The target is a bacterial four helix bundle protein.

Target sequence: MGIECFEQLDVWQESHQLVLLVYRDTGALPMDEKLGLVSQMRRSAVSVPANIAEGFKRRGTADKIRFYNIAQASLEELRYYFILCRDLEYGIAYDSSVEKAERVGKMLNALIKSIERSL

Starting nanobody, numbered sequentially along the chain: QLQLVESGGGLVQAGGSLRLSCTASGSTGIMGWFRQGPGKEREFVASIYWDGDFIYYADSVKGRFTISRDNAKNTLYLQMNSLKSEDTAVYYCAANRVPYSSRHFDHWGKGTRVTVSS

Structure prediction before any mutation:
């Protein structure tokens, strides 16, 4: 029952669910945003689990942390877009989106801290 | 070479309580408990991250069992209350140095037996 693939990672699973939520919410944004905020939010959201998956496969400790940190940066960008959607009154599921982003952020921090402690 | 040693198993009456311990030989990003009852497959019981930010329980033990850890002692605990005969099992400590998964573990103890009598 060991760890063999990125699908088994808690943080990947949570960030993947966040992506699905973003795709659902952005589907209801105004048509004017299709090439604007919809595109940017989806790109930022997808980048989180994508960089987690890549970091998992990277061999060196420093390399792993670099990719997990890129995931952290993409997550922060996405958090900004949630705030923007709320303030523009676009009707996203703001509270649940922020809560899930915070969980992913805490998991990324725990992952990086543990790797650093193993050094 | 992470070593895990469980203790605290024993015989207890239904409705009673028991506390299991597991000492790890080094730091762990996540630790958990699994159990295997007679003639059954090993099943997840509970897990906890180093910082305690994320705690997971199997539905069958929610409200009755409490997982905790003392990081200064590298020790994991399982407080088992309101014990039932179906809780009879060998309880295994599991851990990973990096908290990749709450359900998939690379390091395992040898187990400690818990018997709940009617």

All structures and changes in binding described here come from prediction, not from measurement.

The first mutant combines F54Y in the binder's CDR2 with S102V in CDR3, and computed binding goes down sharply. In the parent sequence, Phe54 lies against target Arg103, Lys106 and Met107, while Ser102 hydrogen bonds to target Asp10 through both backbone and side chain. Valine lacks serine's hydroxyl and tyrosine adds one to a packed ring, so either could be responsible, but the mutant has no reliable pose to inspect.

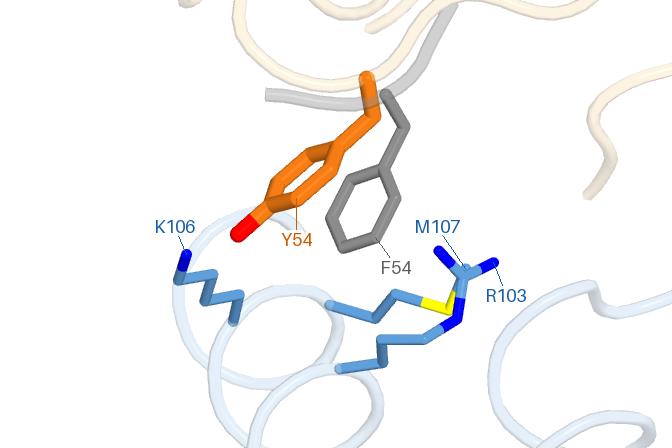
F54Y is overlaid on the parent pose near target Arg103, Lys106 and Met107, with the old side chain gray, the new one orange and target residues blue. Throughout, dashed lines are the polar contacts of just the one model drawn; the text counts only contacts that most of the models share.

With R97D and Y100G, both in CDR3, computed binding falls steeply. Binder Arg97 only grazes the target, whereas Tyr100 nestles among target Ile3, Leu9, Phe56 and Leu111 and pairs its backbone with that of Asp10. Removing the ring from this hydrophobic cluster is a plausible cause, although the substitutions are not separated and the mutant cannot be placed with confidence.

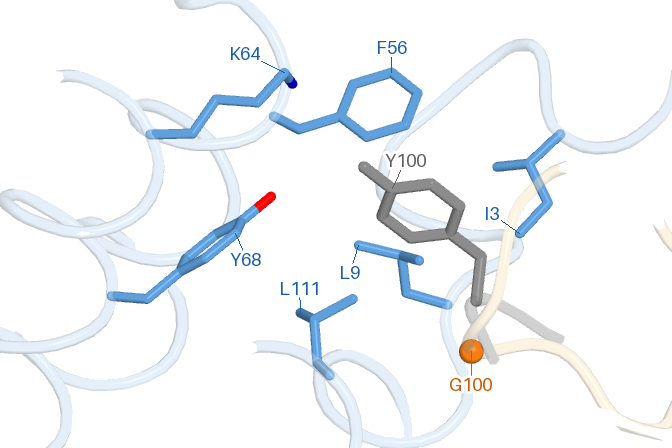
Y100G is shown with target Ile3, Leu9, Phe56 and Leu111.

Y56F leaves computed binding essentially unchanged. Binder Tyr56 skims target Asp10, Arg103 and Met107, and phenylalanine keeps only the faint contact with Asp10. The hydroxyl appears to contribute little in this background, and the parent sequence is retained.

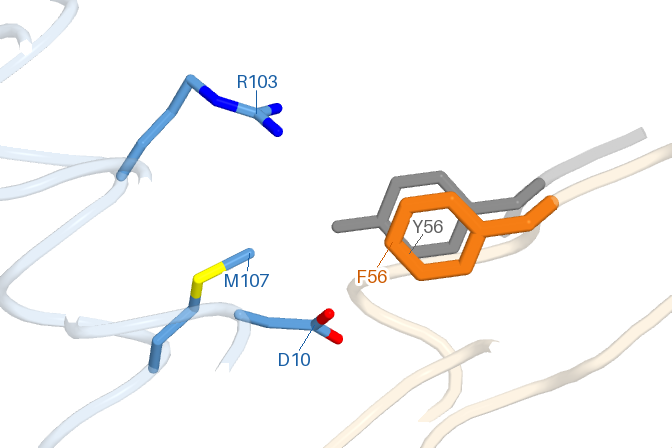
Y56F is shown with target Asp10, Arg103 and Met107.

The CDR3 pair N96D and F105K raises computed binding, and this mutant becomes the parent sequence. Binder residue 96 still just reaches target Ile3, and Lys105 keeps the main-chain hydrogen bond that Phe105 makes to the backbone of target Met1. Elsewhere, binder Asp106 gains packing against target Ile3, while binder Trp50 loses its contact with target Arg117. These small shifts do not clearly explain the gain, and neither substitution can be credited alone.

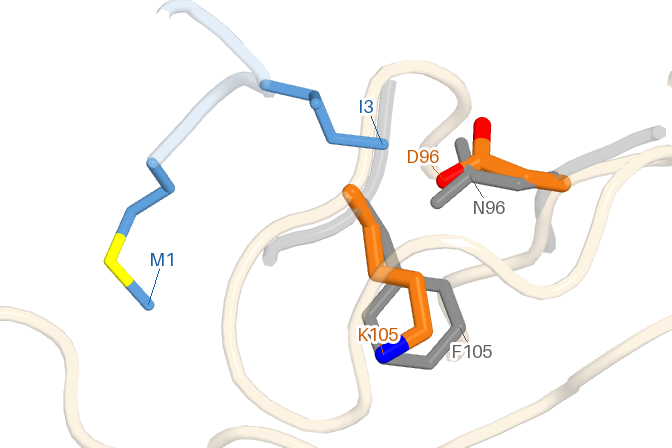
F105K and N96D are shown with target Met1 and Ile3.

When H104Y is introduced, computed binding goes up. Binder His104 rests on target Ile3 and Gln8 and hydrogen bonds to the latter. Tyrosine gives up that bond but keeps both packing contacts and extends to Met1, which suggests that a larger ring covers the target's N-terminal segment better. Tyr104 joins Asp96 and Lys105 in the parent sequence.

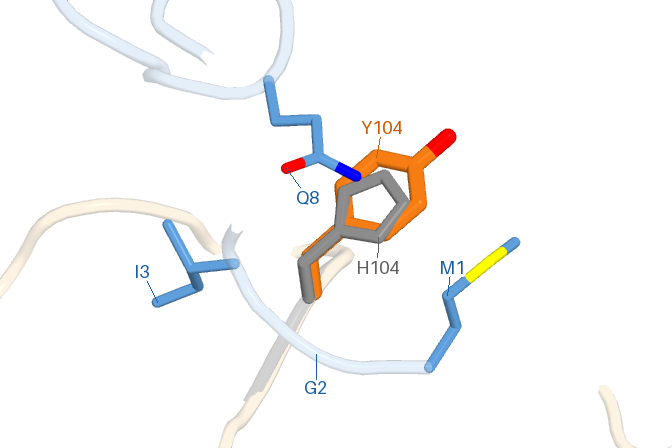
H104Y is shown with target Met1, Gly2, Ile3 and Gln8.

R97T together with P99D sends computed binding far down. Binder Arg97 is only loosely in touch with target Ser114 and Ser118, but Pro99 sits on the target's C-terminal helix at Ala110, Leu111 and Ser114. A carboxylate may be costly on that largely nonpolar surface, though no dependable pose emerges and R97T may share the blame.

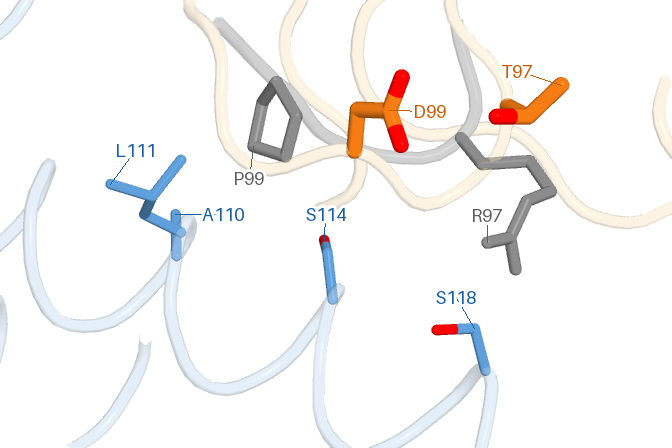
P99D and R97T are overlaid on the parent pose near target Ala110, Leu111, Ser114 and Ser118.

In CDR1, I30H lowers computed binding greatly. Binder Ile30 makes only a glancing contact with target Asp10, and the mutant's position on the target is uncertain, so the contacts do not explain the loss. Isoleucine might instead support the neighbouring binder loops.

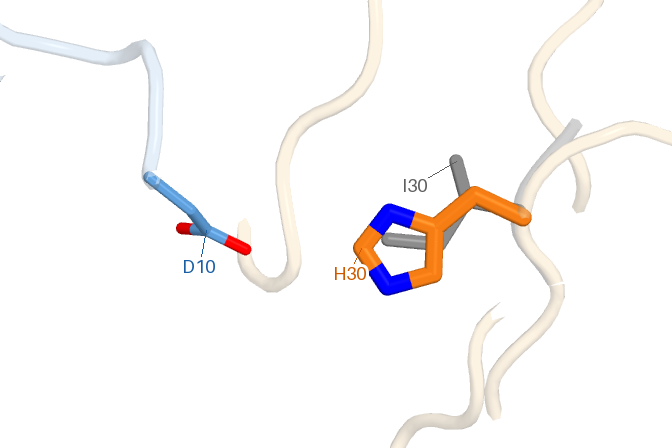
I30H is shown with target Asp10.

For P99L, computed binding drops markedly. Proline's contacts with target Ala110, Leu111 and Ser114 give way to leucine contacts with Ile3, Leu9 and Phe56, the patch that binder Tyr100 occupies in the parent sequence. Binder Lys105 gains a backbone bond to target Gly2, but binder Val98 and Asp106 lose their packing on target Leu111 and Ile3, respectively. The longer side chain seems to draw this part of the loop away from the helix.

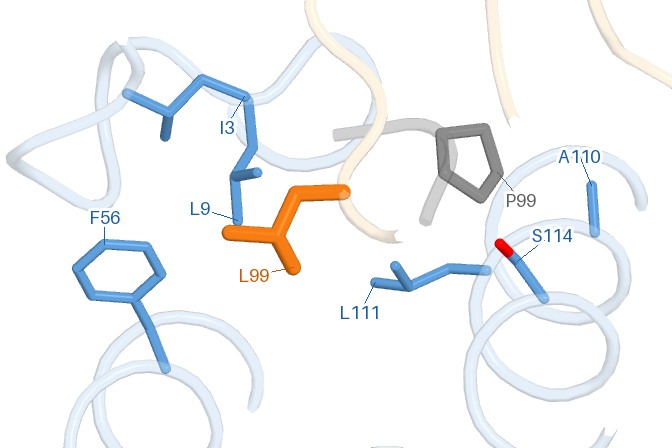
P99L is shown with target Ile3, Leu9, Phe56, Ala110, Leu111 and Ser114.

The mutant carrying D96A and Y104L shows a large fall in computed binding. Binder Asp96 hardly meets the target, while Tyr104 covers target Met1, Ile3 and Gln8. Leucine may be a poor substitute for that flat ring, but there is no trustworthy pose, and an effect of losing the aspartate cannot be excluded.

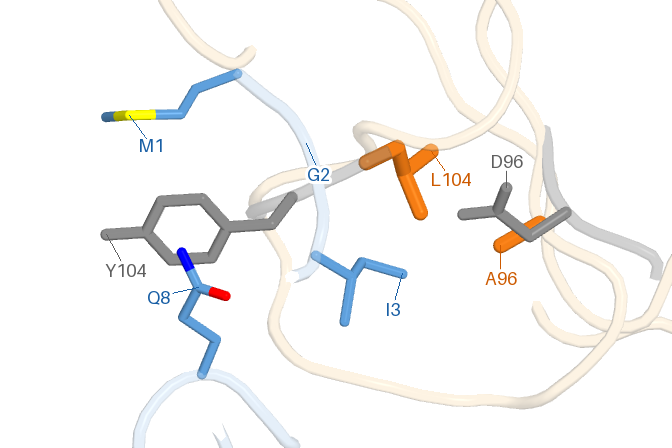
Y104L and D96A are overlaid on the parent pose near target Met1, Gly2, Ile3 and Gln8.

Y100I takes computed binding down by a wide margin. The substitution puts a shorter, branched side chain where the binder's ring meets target Ile3, Leu9, Phe56 and Leu111, and no convincing complex is predicted. Hydrophobic character alone is apparently not enough at this site.

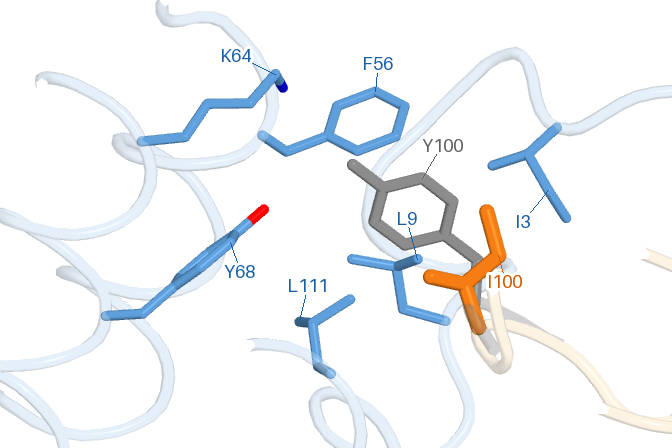
Y100I is shown with target Ile3, Leu9, Phe56, Lys64, Tyr68 and Leu111.

With Y100F, computed binding goes down heavily. Phenylalanine preserves the ring that lies in the target's hydrophobic cluster and removes only the hydroxyl, yet the mutant has no well-defined pose. The hydroxyl therefore seems to matter, perhaps through the nearby polar groups of target Lys64 and Tyr68, although the parent's contacts include no such hydrogen bond.

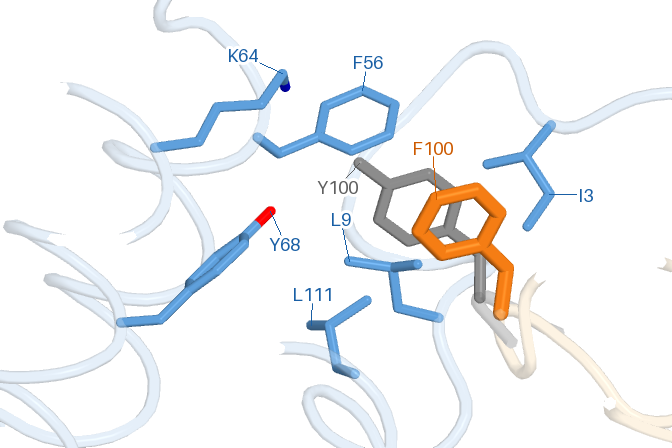
Y100F is shown with target Ile3, Leu9, Phe56, Lys64, Tyr68 and Leu111.

The CDR2 substitution F54Q brings a steep decline in computed binding. Glutamine still touches target Lys106 and Met107 and adds a hydrogen bond to the Lys106 backbone, but it loses phenylalanine's contact with Arg103. Binder Trp50 picks up target Ala110, while binder Val98 and Asp106 no longer pack against target Leu111 and Ile3. The new polar bond probably cannot replace a ring lying across methionine and the aliphatic stems of the two basic residues.

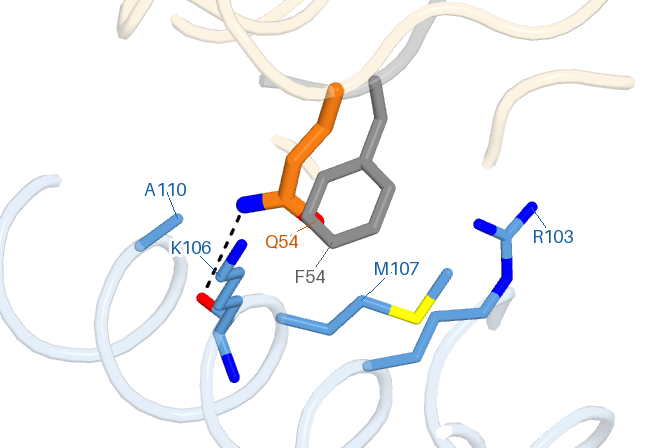
F54Q is shown with target Arg103, Lys106, Met107 and Ala110.

K105I leaves computed binding far below that of the parent sequence. Binder Lys105 pairs its backbone with that of target Met1, whereas isoleucine makes no consistent contact. Three other binder residues each lose a target partner: Val98 loses Leu111, Tyr100 loses Phe56 and Tyr104 loses Met1. Because the original bond belongs to the main chain, the β-branched side chain may act by altering the shape of CDR3.

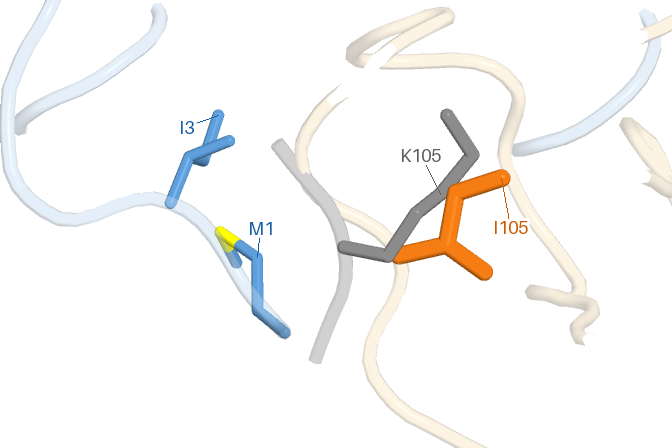
K105I is shown with target Met1 and Ile3.

In the Y104N mutant, computed binding goes down substantially. Of tyrosine's contacts with target Met1, Ile3 and Gln8, asparagine keeps only Gln8. Binder Phe34 and Trp108 gain contact with target Met1, and binder Ser101 with target Ile3, but these evidently do not compensate. The result supports the value of a broad aromatic side chain here.

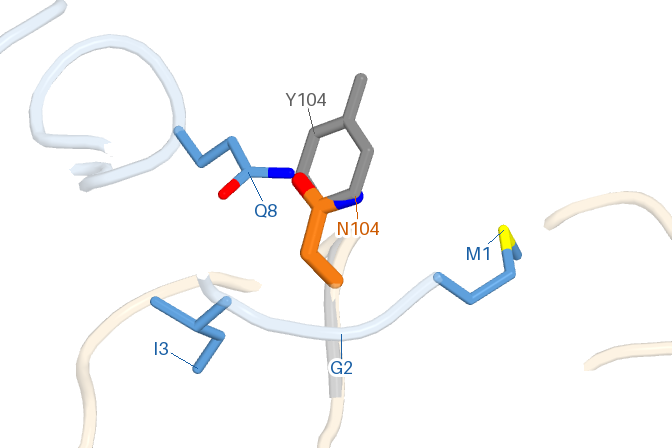
Y104N is shown with target Met1, Gly2, Ile3 and Gln8.

P99V moves computed binding up and is carried into the parent sequence. Valine gives up proline's packing on target Ala110 and Leu111, but stays against Ser114 and forms a backbone hydrogen bond to it. Binder Trp50 gains target Lys113, while binder Val98 loses target Leu111. Replacing proline frees a backbone NH, but leucine does that too, so the advantage probably also depends on a side chain compact enough to remain beside the helix.

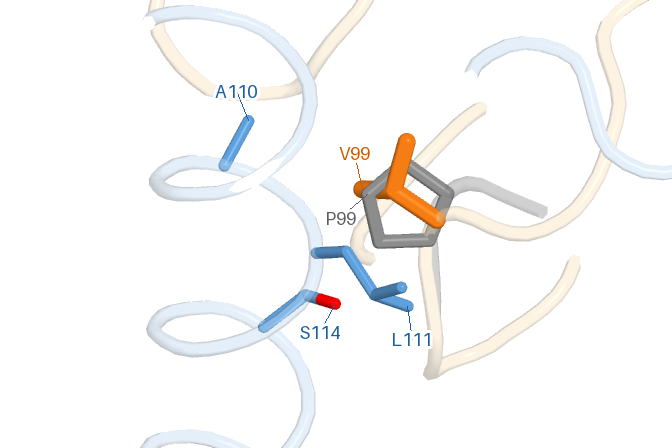
P99V is shown with target Ala110, Leu111 and Ser114.

With V99Y at the same position, computed binding goes down. Tyr99 leaves target Ser114, enters the cluster of Ile3, Leu9, Phe56 and Leu111, and hydrogen bonds to target Lys64. Binder Tyr100 shifts from target Ile3 and Leu9 to Ala110 and Ser114, binder Val98 takes over the bond to Ser114, and binder Trp50 loses target Lys113. The loop appears to slip by one residue as two tyrosines compete for one site.

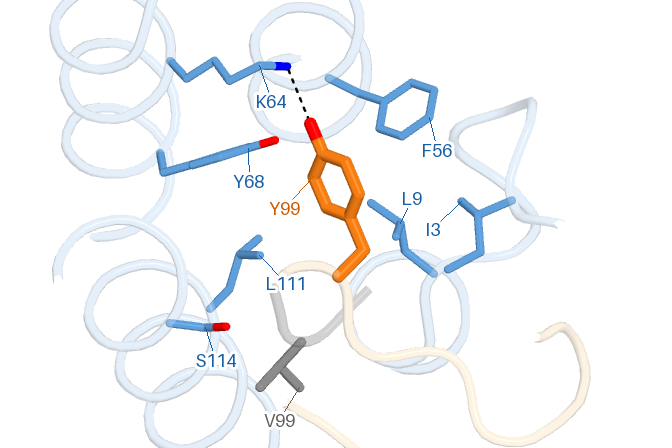
V99Y is shown with target Ile3, Leu9, Phe56, Lys64, Leu111 and Ser114.

K105W produces a large drop in computed binding. Tryptophan merely brushes target Met1 and Gly2, and the backbone bond to Met1 disappears. Binder Tyr104 trades target Met1 for Ile3, against which binder Asp106 no longer packs. Binder Trp50 gains a hydrogen bond to the backbone of target Ala110, but binder Arg69 approaches the similarly charged target Arg117. As with isoleucine, a loosened hold on the target's N terminus is a likely cause.

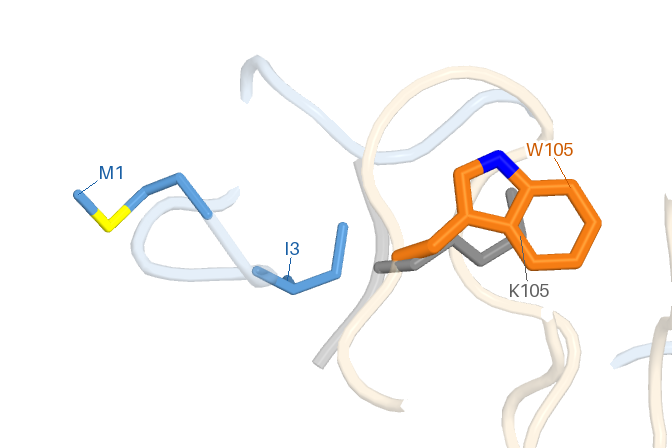
K105W is shown with target Met1 and Ile3.

For R97F, computed binding falls a long way. Binder Arg97 lies at the fringe of target Ser114 and Ser118, and the mutant yields no reliable pose, so direct contacts offer little explanation. All three mutants that replace this arginine fare badly, which may reflect a role in loop conformation or charge balance.

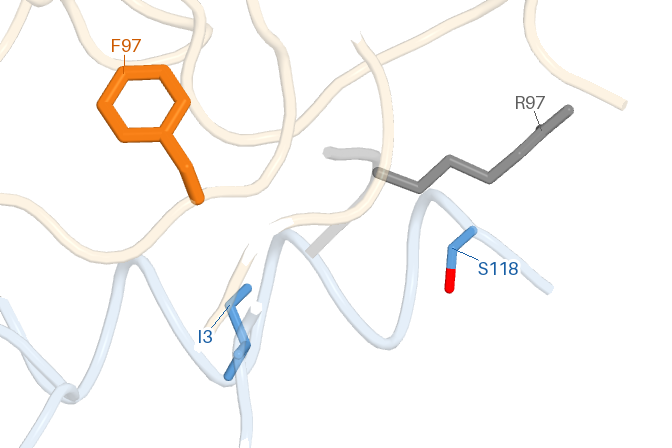
R97F is overlaid on the parent pose near target Ile3 and Ser118.

Combining V99Q with S101T drives computed binding sharply down. Binder Gln99 keeps valine's contacts with target Ser114 and adds packing on Ala110 and a hydrogen bond to its backbone. Binder Thr101 keeps serine's bond to the backbone of target Gln8, and also touches Ile3 and bonds to Asp10. However, binder Trp50 loses target Lys113, binder Tyr104 loses target Met1, and binder Asp106 loses its bond to the target Ile3 backbone. These losses may outweigh the local gains, though neither substitution can be singled out.

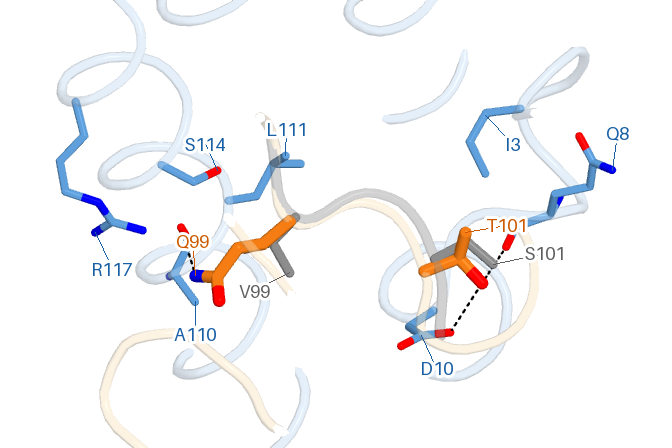
V99Q and S101T are shown with target Ile3, Gln8, Asp10, Ala110 and Ser114.

The best design overall carries N96D, P99V, H104Y and F105K. Its computed binding is far above that of the starting nanobody, and its interface is predicted with confidence.

Final sequence: QLQLVESGGGLVQAGGSLRLSCTASGSTGIMGWFRQGPGKEREFVASIYWDGDFIYYADSVKGRFTISRDNAKNTLYLQMNSLKSEDTAVYYCAADRVVYSSRYKDHWGKGTRVTVSS

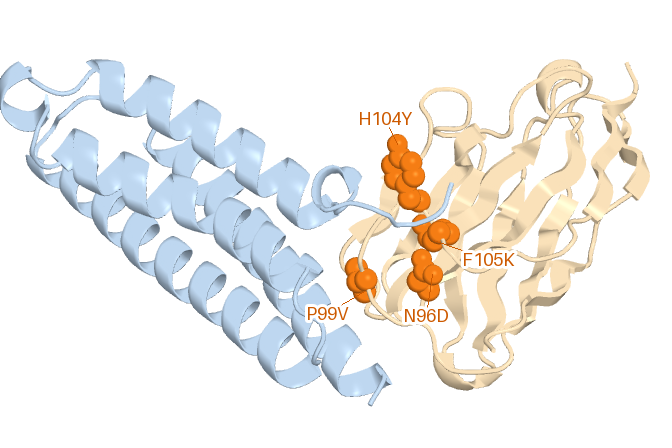
The whole final complex is shown with the target pale blue, the binder pale orange and the side chains that differ from the start as orange spheres.

Against this target, the predictions favor a binder that holds both the N-terminal segment and the C-terminal helix, with a tyrosine at position 100 set among target Ile3, Leu9, Phe56 and Leu111. Along the helix, they favor compact valine at binder position 99, its backbone bonded to target Ser114, and phenylalanine at position 54 across target Arg103, Lys106 and Met107. Binder Trp50 adds packing on target Lys113 and Arg117, and binder Val98 on target Ile115.

Near the target's N terminus, the predictions favor tyrosine at binder position 104, over target Met1 and Gln8, and a residue at 105 that preserves the backbone bond to Met1, with lysine alongside Asp96 the best combination tried. A polar network completes this side: binder Tyr49, Tyr100 and Ser102 bond to target Asp10, while binder Ser101 and Asp106 bond to the backbones of target Gln8 and Ile3.

The predictions disfavor replacing binder Tyr100, even with phenylalanine, and likewise leucine or tyrosine at 99, glutamine at 54, asparagine at 104, and isoleucine or tryptophan at 105. They also favor keeping binder Ile30 and Arg97 despite their sparse contacts, and avoiding new hydrogen bonds that come at the expense of established contacts elsewhere in the interface.